# A nanobody against a PqqD family peptide modification chaperone

The target was a PqqD family peptide modification chaperone from a Pseudomonadota bacterium.

Target sequence: MEKMTVKISEDVFERLEEDNLKQAEEALAKGMFEVAENLGVLTLIKSGLMTQLNIMGYHIWNKIKESKTVPQLAEEISKDFEVPYETALEDVKVFLKDLIDSGFVIYE

Starting nanobody, numbered sequentially: EVQLVESGGGVVQPGGSLRLSCVASRITVSSSSMAWYRQTPGNQRDWLATITSRGYTFYADSVKGRFTVSRDNAKNTVYLQMNSLRPEDTALYYCRDEKNDYWGQGTLVTVSS

Predicted complex (target, then binder):
């Protein structure tokens, strides 16, 4: 079976938005999930492009650093958040497509 | 008008299990984040667990590993499975629609020997 591994592109700069991360973590501890999801906690910069990831995107980004296939990412998200695999797979694919199209992530 | 109706509360011994239900009307439970809270007399409501519209789950540290939130979209119902219950879990339990800020009436859980 063919497996696709993803990795972070070369020359991506990461800036952790520490105040927003703290606020997102505090919101999650209080059950305020819409607040947490609307905070950009990680800024990615490459070749004049800039994007921000919320707390969920940051979680997935850190897993990508561990050299994973798309199914492996989806499986871990499904387990971490007790969500059906197919839902996690769809969400991971949408996330990856956005970052691959922008040049922050590549297939190996 | 939106209604959230909790049920399944009761008296249970320490170490026991109980499943709470929250039946919703005039909203679709899968289109909002649905949460469980509990309250003891004289205190604010404490958040316990949330299931998001996408089905992701989150838990307060005090109940992680013992409580499980889930839903059945066909029945428009959210559940809270409570295992390994302790006397300190005695409280009035509420279901909440986070997006629209609606609350149910509550169902009482008493954990007593």
């Amino acid at each position: 079976m063919e497996k696709m591994t993803v990795k972070i592109s070369e020359d991506v700069f990461e800036r952790l938005e520490e105040d927003n991360l703290k606020q997102a973590e505090e919101a999650l501890a209080k059950g305020m999930f819409e607040v947490a999801e609307n905070l950009g906690v990680l800024t990615l910069i490459k070749s004049g492009l800039m994007t921000q990831l919320n707390i969920m995107g940051y979680h997935i980004w850190n897993k990508i650093k561990e050299s994973k296939t798309v199914p492996q990412l989806a499986e871990e998200i499904s387990k971490d958040f007790e969500v059906p695999y197919e839902t996690a797979l769809e969400d991971v694919k949408v996330f990856l497509k956005d970052l691959i199209d922008s040049g922050f992530v590549i297939y190996e | 008008e939106v209604q959230l109706v909790e049920s399944g509360g009761g008296v249970v011994q320490p170490g026991g299990s109980l499943r709470l239900s929250c039946v919703a009307s005039r909203i679709t439970v899968s289109s909002s984040s649905m949460a469980w809270y509990r309250q003891t007399p004289g205190n604010q409501r404490d958040w316990l667990a949330t299931i998001t519209s996408r089905g992701y789950t989150f838990y307060a540290d005090s109940v992680k590993g013992r409580f499980t939130v889930s839903r059945d979209n066909a029945k428009n119902t959210v559940y809270l499975q409570m295992n390994s219950l302790r006397p300190e879990d005695t409280a009035l339990y509420y279901c909440r629609d986070e997006k629209n800020d609606y609350w149910g009436q509550g169902t009482l859980v008493t954990v007593s020997s």

All structures and binding outcomes here were predicted by computer, not measured.

## CDR2 at the target's Phe33 and Glu82

Computed against the starting sequence, the binder edit threonine 50 to aspartate was strongly negative for binding. This CDR2 threonine had rested against the target's Phe33, and the mutant could not be placed reliably. An aromatic surface probably offered little compensation for stripping water from a carboxylate.

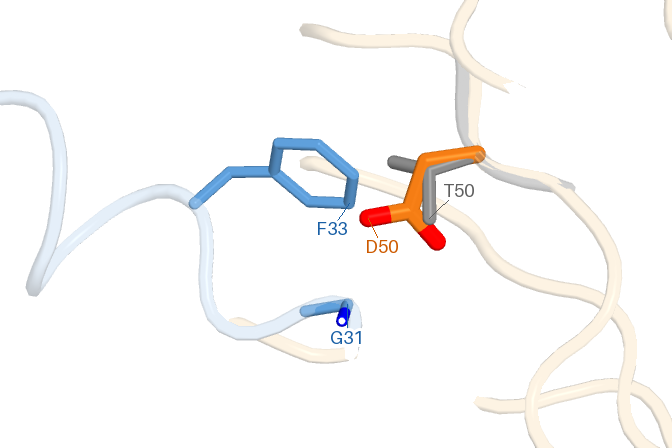
Threonine 50 to aspartate, overlaid on the earlier pose, with the old side chain gray, the new one orange and the target's Gly31 and Phe33 blue. Throughout, dashed lines are the polar contacts of just the one model drawn; the text goes by what most predictions agree on, which may be fewer bonds.

Carrying tyrosine 59 to lysine, the binder was predicted to bind better than the parent sequence. The CDR2 tyrosine had only grazed the target's Glu82, whereas lysine formed a salt bridge with it, the likely source of the gain. This mutant became the parent sequence.

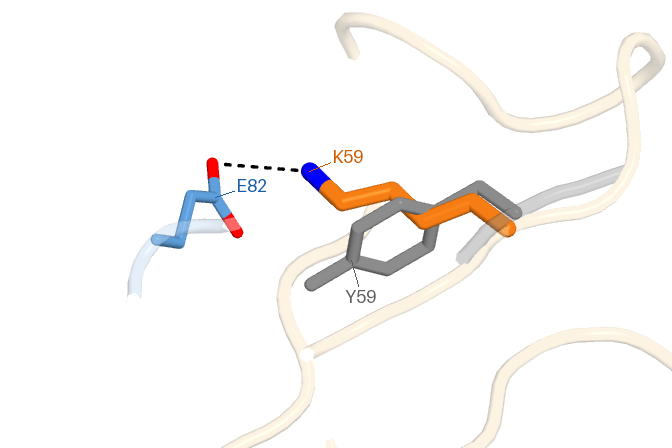
Tyrosine 59 to lysine, beside the target's Glu82.

## The pocket around the target's Asp91

With tyrosine 56 to serine, predicted affinity fell far below that of the parent sequence. In CDR2, Tyr56 had nestled against the target's Met56, Ile77, Phe81, Val83 and Asp91, and hydrogen-bonded to that aspartate. The mutant had no dependable pose, presumably because serine was too short to fill the pocket or reach the acid.

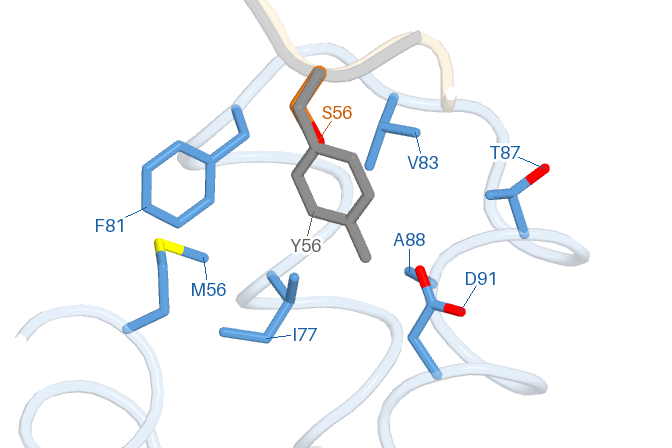
Tyrosine 56 to serine, overlaid on the earlier pose among the target's Met56, Ile77, Phe81, Val83 and Asp91.

The arginine 54 to alanine mutant was a far worse predicted binder than the parent sequence. Arg54, also in CDR2, had lain against the target's Thr87 and formed salt bridges with Glu90 and Asp91 on the same helix. Alanine had neither the charge nor the reach for this, and no clear binding arrangement emerged.

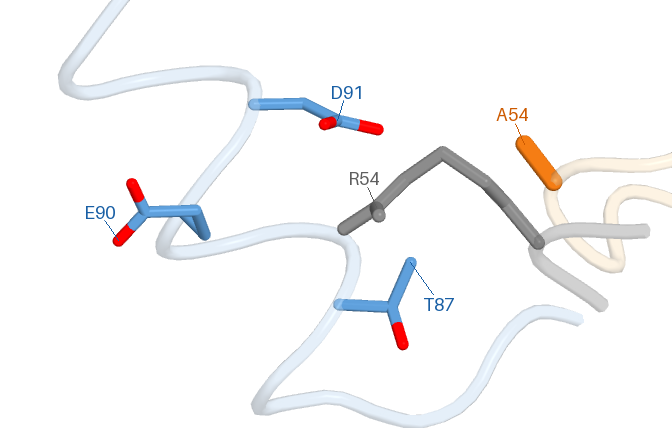
Arginine 54 to alanine, near the target's Thr87, Glu90 and Asp91.

Tyrosine 56 to phenylalanine read as a large loss for computed binding. Only the hydroxyl was removed, yet the binder's position became uncertain. This suggested that the ring alone was insufficient without the hydrogen bond to the target's Asp91.

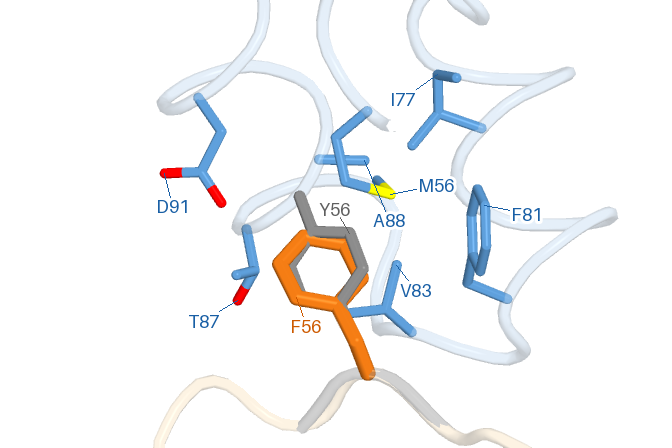
Tyrosine 56 to phenylalanine, overlaid on the earlier pose near the target's Ile77, Phe81, Val83 and Asp91.

Arginine 54 to histidine made for a much worse predicted binder. Histidine touched the target's Asp91 and hydrogen-bonded to it, but both salt bridges and the contact with Thr87 were gone. A shorter, mostly neutral side chain was apparently no substitute for a cation spanning two acids.

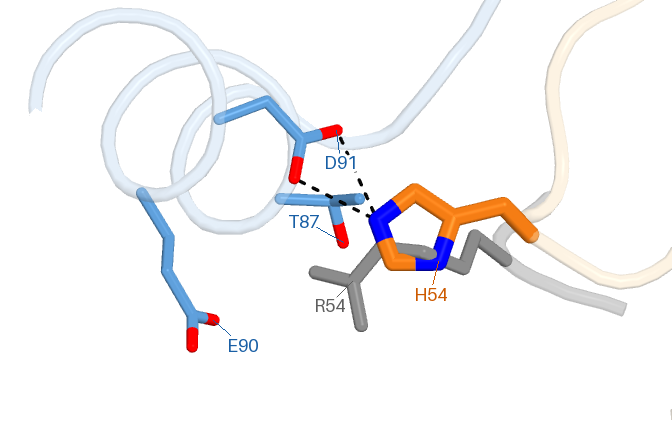
Arginine 54 to histidine, with the target's Thr87, Glu90 and Asp91.

Computed against the parent sequence, arginine 54 to valine was also strongly negative for binding, and it left the pose unresolved. Nonpolar valine could not pair with the target's Glu90 or Asp91. All three replacements thus pointed to a need for a long, positively charged side chain.

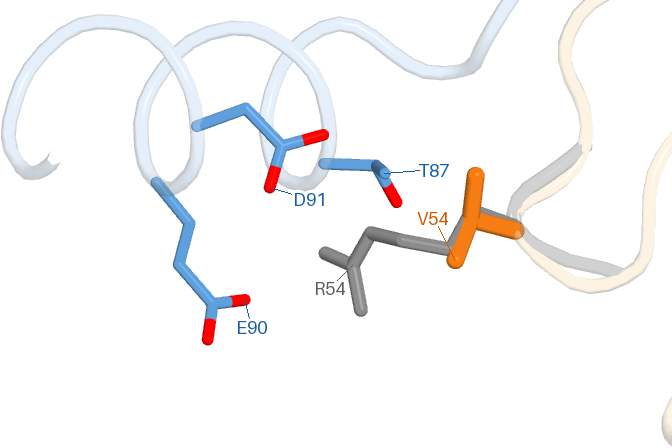
Arginine 54 to valine, overlaid on the earlier pose by the target's Thr87, Glu90 and Asp91.

## The surface around the target's Phe33 and Phe81

Carrying phenylalanine 58 to leucine, the binder was expected to bind worse than the parent sequence. The CDR2 ring had touched the target's Leu28, Phe33 and Phe81, and leucine kept only the phenylalanines. Losing Leu28 may have mattered in this background, as may leucine's different shape.

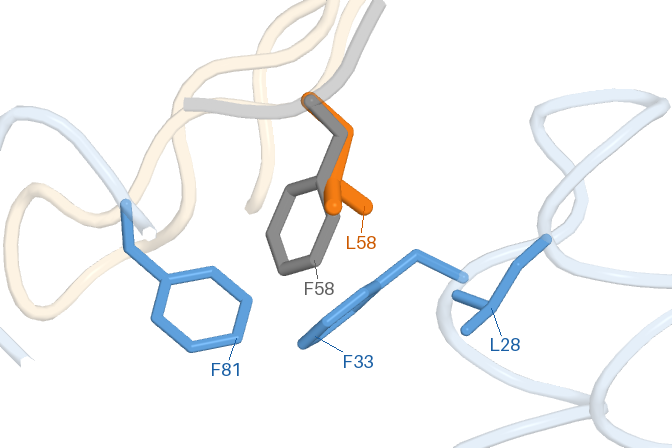
Phenylalanine 58 to leucine, against the target's Leu28, Phe33 and Phe81.

With threonine 50 to tyrosine, modelled affinity diminished relative to the parent sequence. Both side chains leaned on the target's Phe33, so the contacts did not explain the drop. Together with the aspartate result, it suggested a site suited to something small and uncharged.

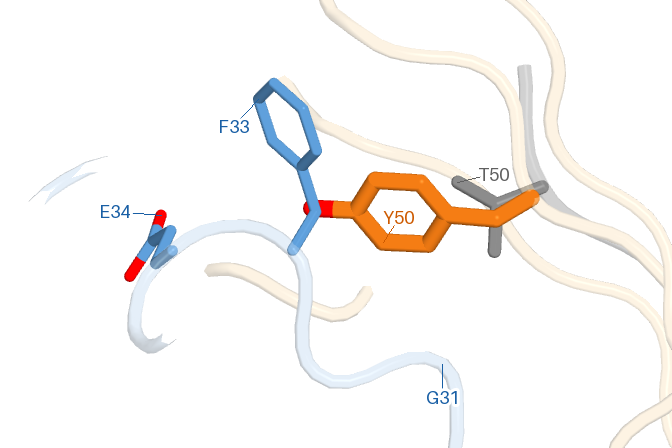
Threonine 50 to tyrosine, near the target's Gly31, Phe33 and Glu34.

The tyrosine 56 to methionine mutant was a far poorer predicted binder than the parent sequence. No trustworthy pose replaced the tyrosine's fit against the target's Phe81 and its neighbours. Methionine was hydrophobic, but lacked both a rigid ring and a donor for the target's Asp91.

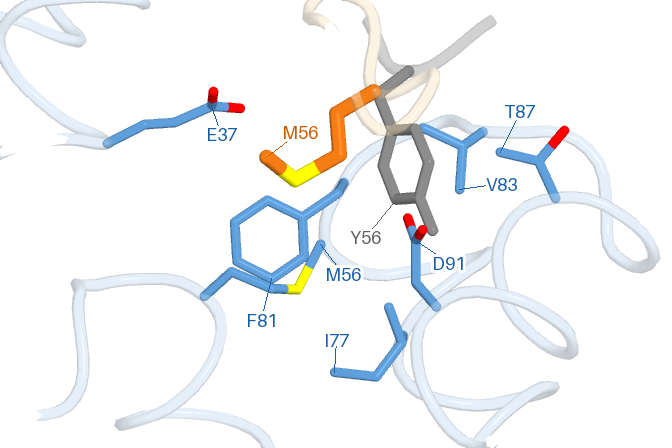
Tyrosine 56 to methionine, among the target's Met56, Ile77, Phe81, Val83 and Asp91.

## Along the target's Glu82 loop

Threonine 57 to isoleucine came out as a gain for predicted binding. This CDR2 threonine had made a backbone-to-backbone hydrogen bond with the target's Phe81, plus further hydrogen bonds to the Phe81 backbone and to Glu82. Isoleucine kept the backbone pairing and packed against Glu82. Nonpolar contact seemed worth more here than the lost bonds, perhaps because water could satisfy those equally well. The edit joined Lys59 in the parent sequence.

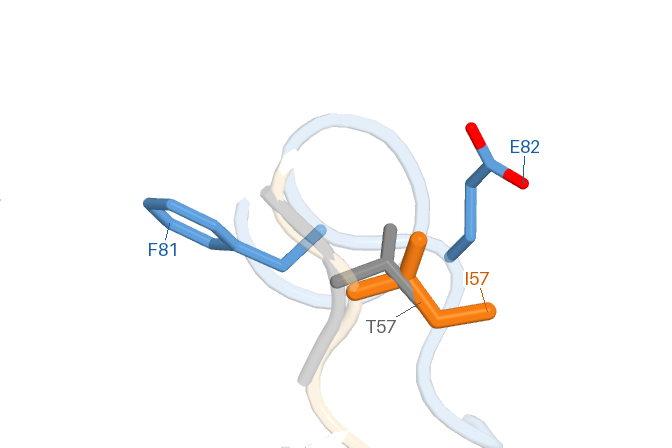
Threonine 57 to isoleucine, alongside the target's Phe81 and Glu82.

Tyrosine 56 to asparagine made for a far worse computed binder, with no settled pose. An amide can donate hydrogen bonds, but this one was probably too short to reach the target's Asp91 and too polar to sit against Ile77, Phe81 and Val83.

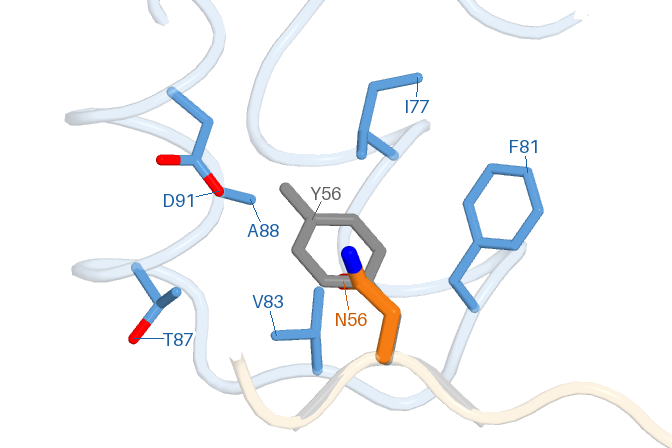
Tyrosine 56 to asparagine, overlaid on the earlier pose near the target's Ile77, Phe81, Val83 and Asp91.

Computed against the parent sequence, isoleucine 57 to tyrosine was heavily negative for binding. Where isoleucine had paired with the target's Phe81 backbone and rested on Glu82, the mutant gave no reliable placement. Threonine and isoleucine are both compact and β-branched, so a bulky ring may have disturbed the close approach of the backbones.

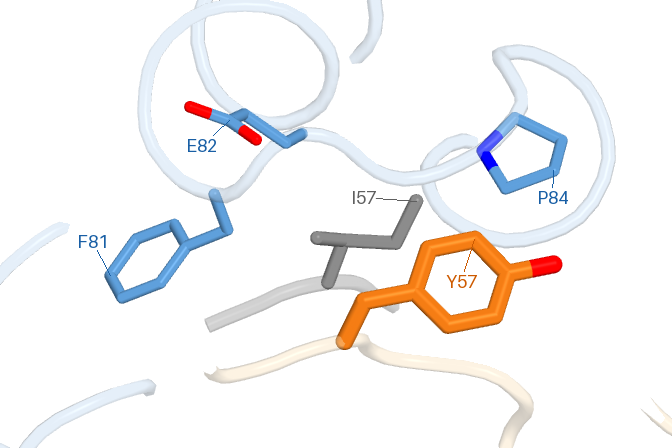
Isoleucine 57 to tyrosine, by the target's Phe81, Glu82 and Pro84.

Carrying tyrosine 56 to tryptophan, the binder was predicted to bind far worse than the parent sequence. Tryptophan nevertheless kept the contacts with the target's Ile77, Phe81, Val83 and Asp91, including the hydrogen bond, and touched the target's Met56. In CDR3, the binder's Glu98 also gained contact with the target's Met32 and hydrogen bonds to the backbone of Met32 and Phe33. These contacts left the loss unexplained, though the larger ring may have fitted awkwardly.

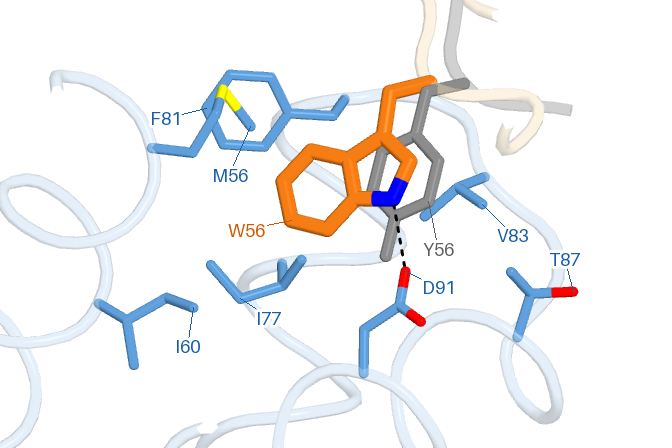
Tryptophan in place of tyrosine 56, among the target's Met56, Ile77, Phe81, Val83 and Asp91.

## CDR2 on either side of Tyr56

With serine 53 to arginine, predicted affinity improved over the parent sequence. Neither side chain at this CDR2 position made lasting contact with the target. Elsewhere, the binder's framework Tyr37 gained a hydrogen bond to the target's Lys30 backbone, and the binder's Glu98 packed against the target's Phe33 and hydrogen-bonded to its backbone. The benefit was probably indirect, through loop shape or long-range attraction to the target's acidic residues. Arg53 was carried forward.

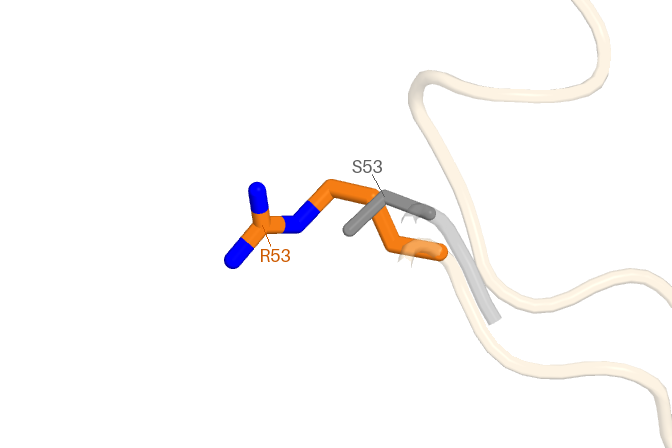
Serine 53 to arginine, with no target residue near enough to be drawn.

Tried with Arg53 present, the isoleucine 57 to tyrosine mutant was again a much worse predicted binder than the parent sequence. Isoleucine's hold on the target's Phe81 and Glu82 gave way to an uncertain pose, consistent with the ring being a poor fit in either background.

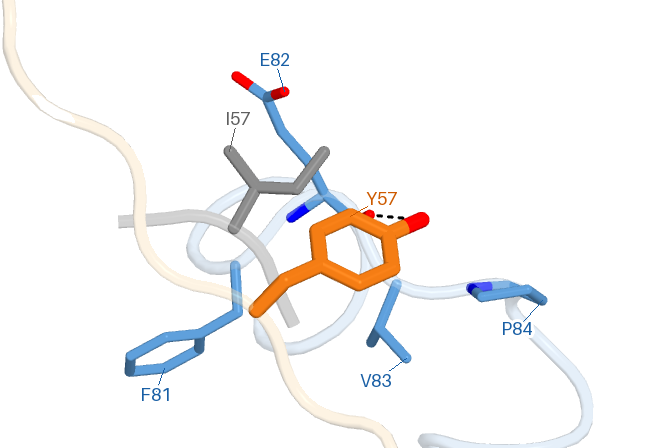
Isoleucine 57 to tyrosine, near the target's Phe81, Glu82, Val83 and Pro84.

Phenylalanine 58 to valine looked like a non-event for computed binding, and the parent sequence stayed as it was. Both residues touched the target's Phe33 and Phe81, so a ring was apparently not essential. Unlike in the leucine mutant, there was no contact with the target's Leu28 to lose, which might account for the difference.

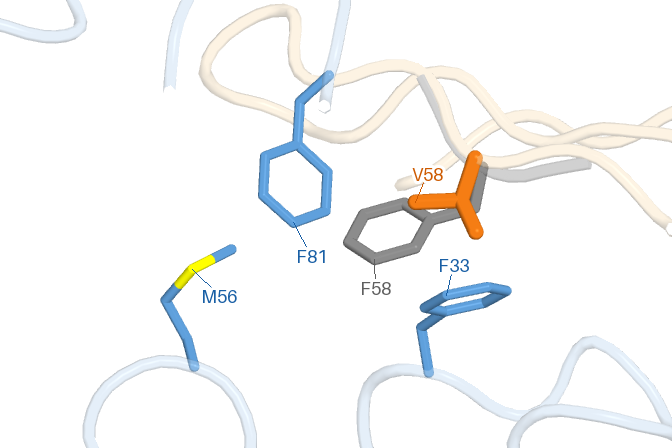
Phenylalanine 58 to valine, near the target's Phe33, Met56 and Phe81.

## The whole interface

The best design combined tyrosine 59 to lysine, threonine 57 to isoleucine and serine 53 to arginine. It was predicted to bind far better than the starting nanobody, with a confidently modelled interface.

Final sequence: EVQLVESGGGVVQPGGSLRLSCVASRITVSSSSMAWYRQTPGNQRDWLATITRRGYIFKADSVKGRFTVSRDNAKNTVYLQMNSLRPEDTALYYCRDEKNDYWGQGTLVTVSS

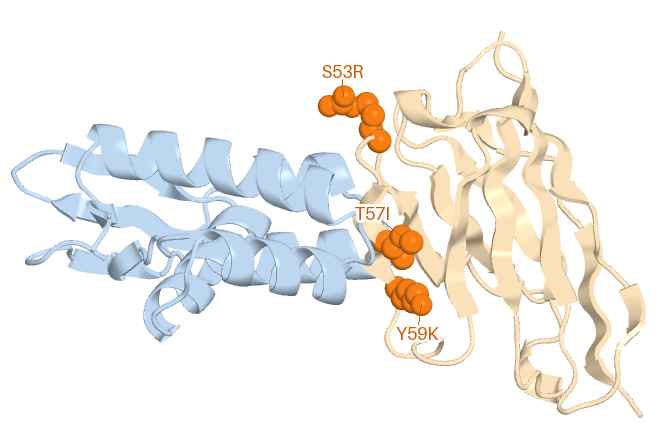
The final complex, with the target pale blue, the binder pale orange and the side chains changed from the start as orange spheres.

The predictions favored an interface carried by CDR2. Binder position 56 needed tyrosine, with its ring in the target's hydrophobic pocket and its hydroxyl on Asp91. Position 54 needed arginine, bridging the target's Glu90 and Asp91. Every replacement tried at either site cost heavily.

Along the target's Phe81 and Glu82, the predictions favored branched, nonpolar isoleucine at binder position 57 and positively charged lysine at 59. Arginine at 53 helped without steady contact. Near the target's Phe33, small, neutral threonine suited binder position 50, while 58 accepted phenylalanine or, in the final background, valine.

Unedited binder residues completed the modelled interface. Trp47 lay across the target's Leu28 to Gly31 and Phe33, Tyr37 and Glu98 hydrogen-bonded to the target's backbone nearby, and Thr68 hydrogen-bonded to the target's Glu82.

The predictions argued against aspartate or tyrosine at binder position 50, tyrosine at 57, leucine at 58, and giving up either Arg54 or Tyr56.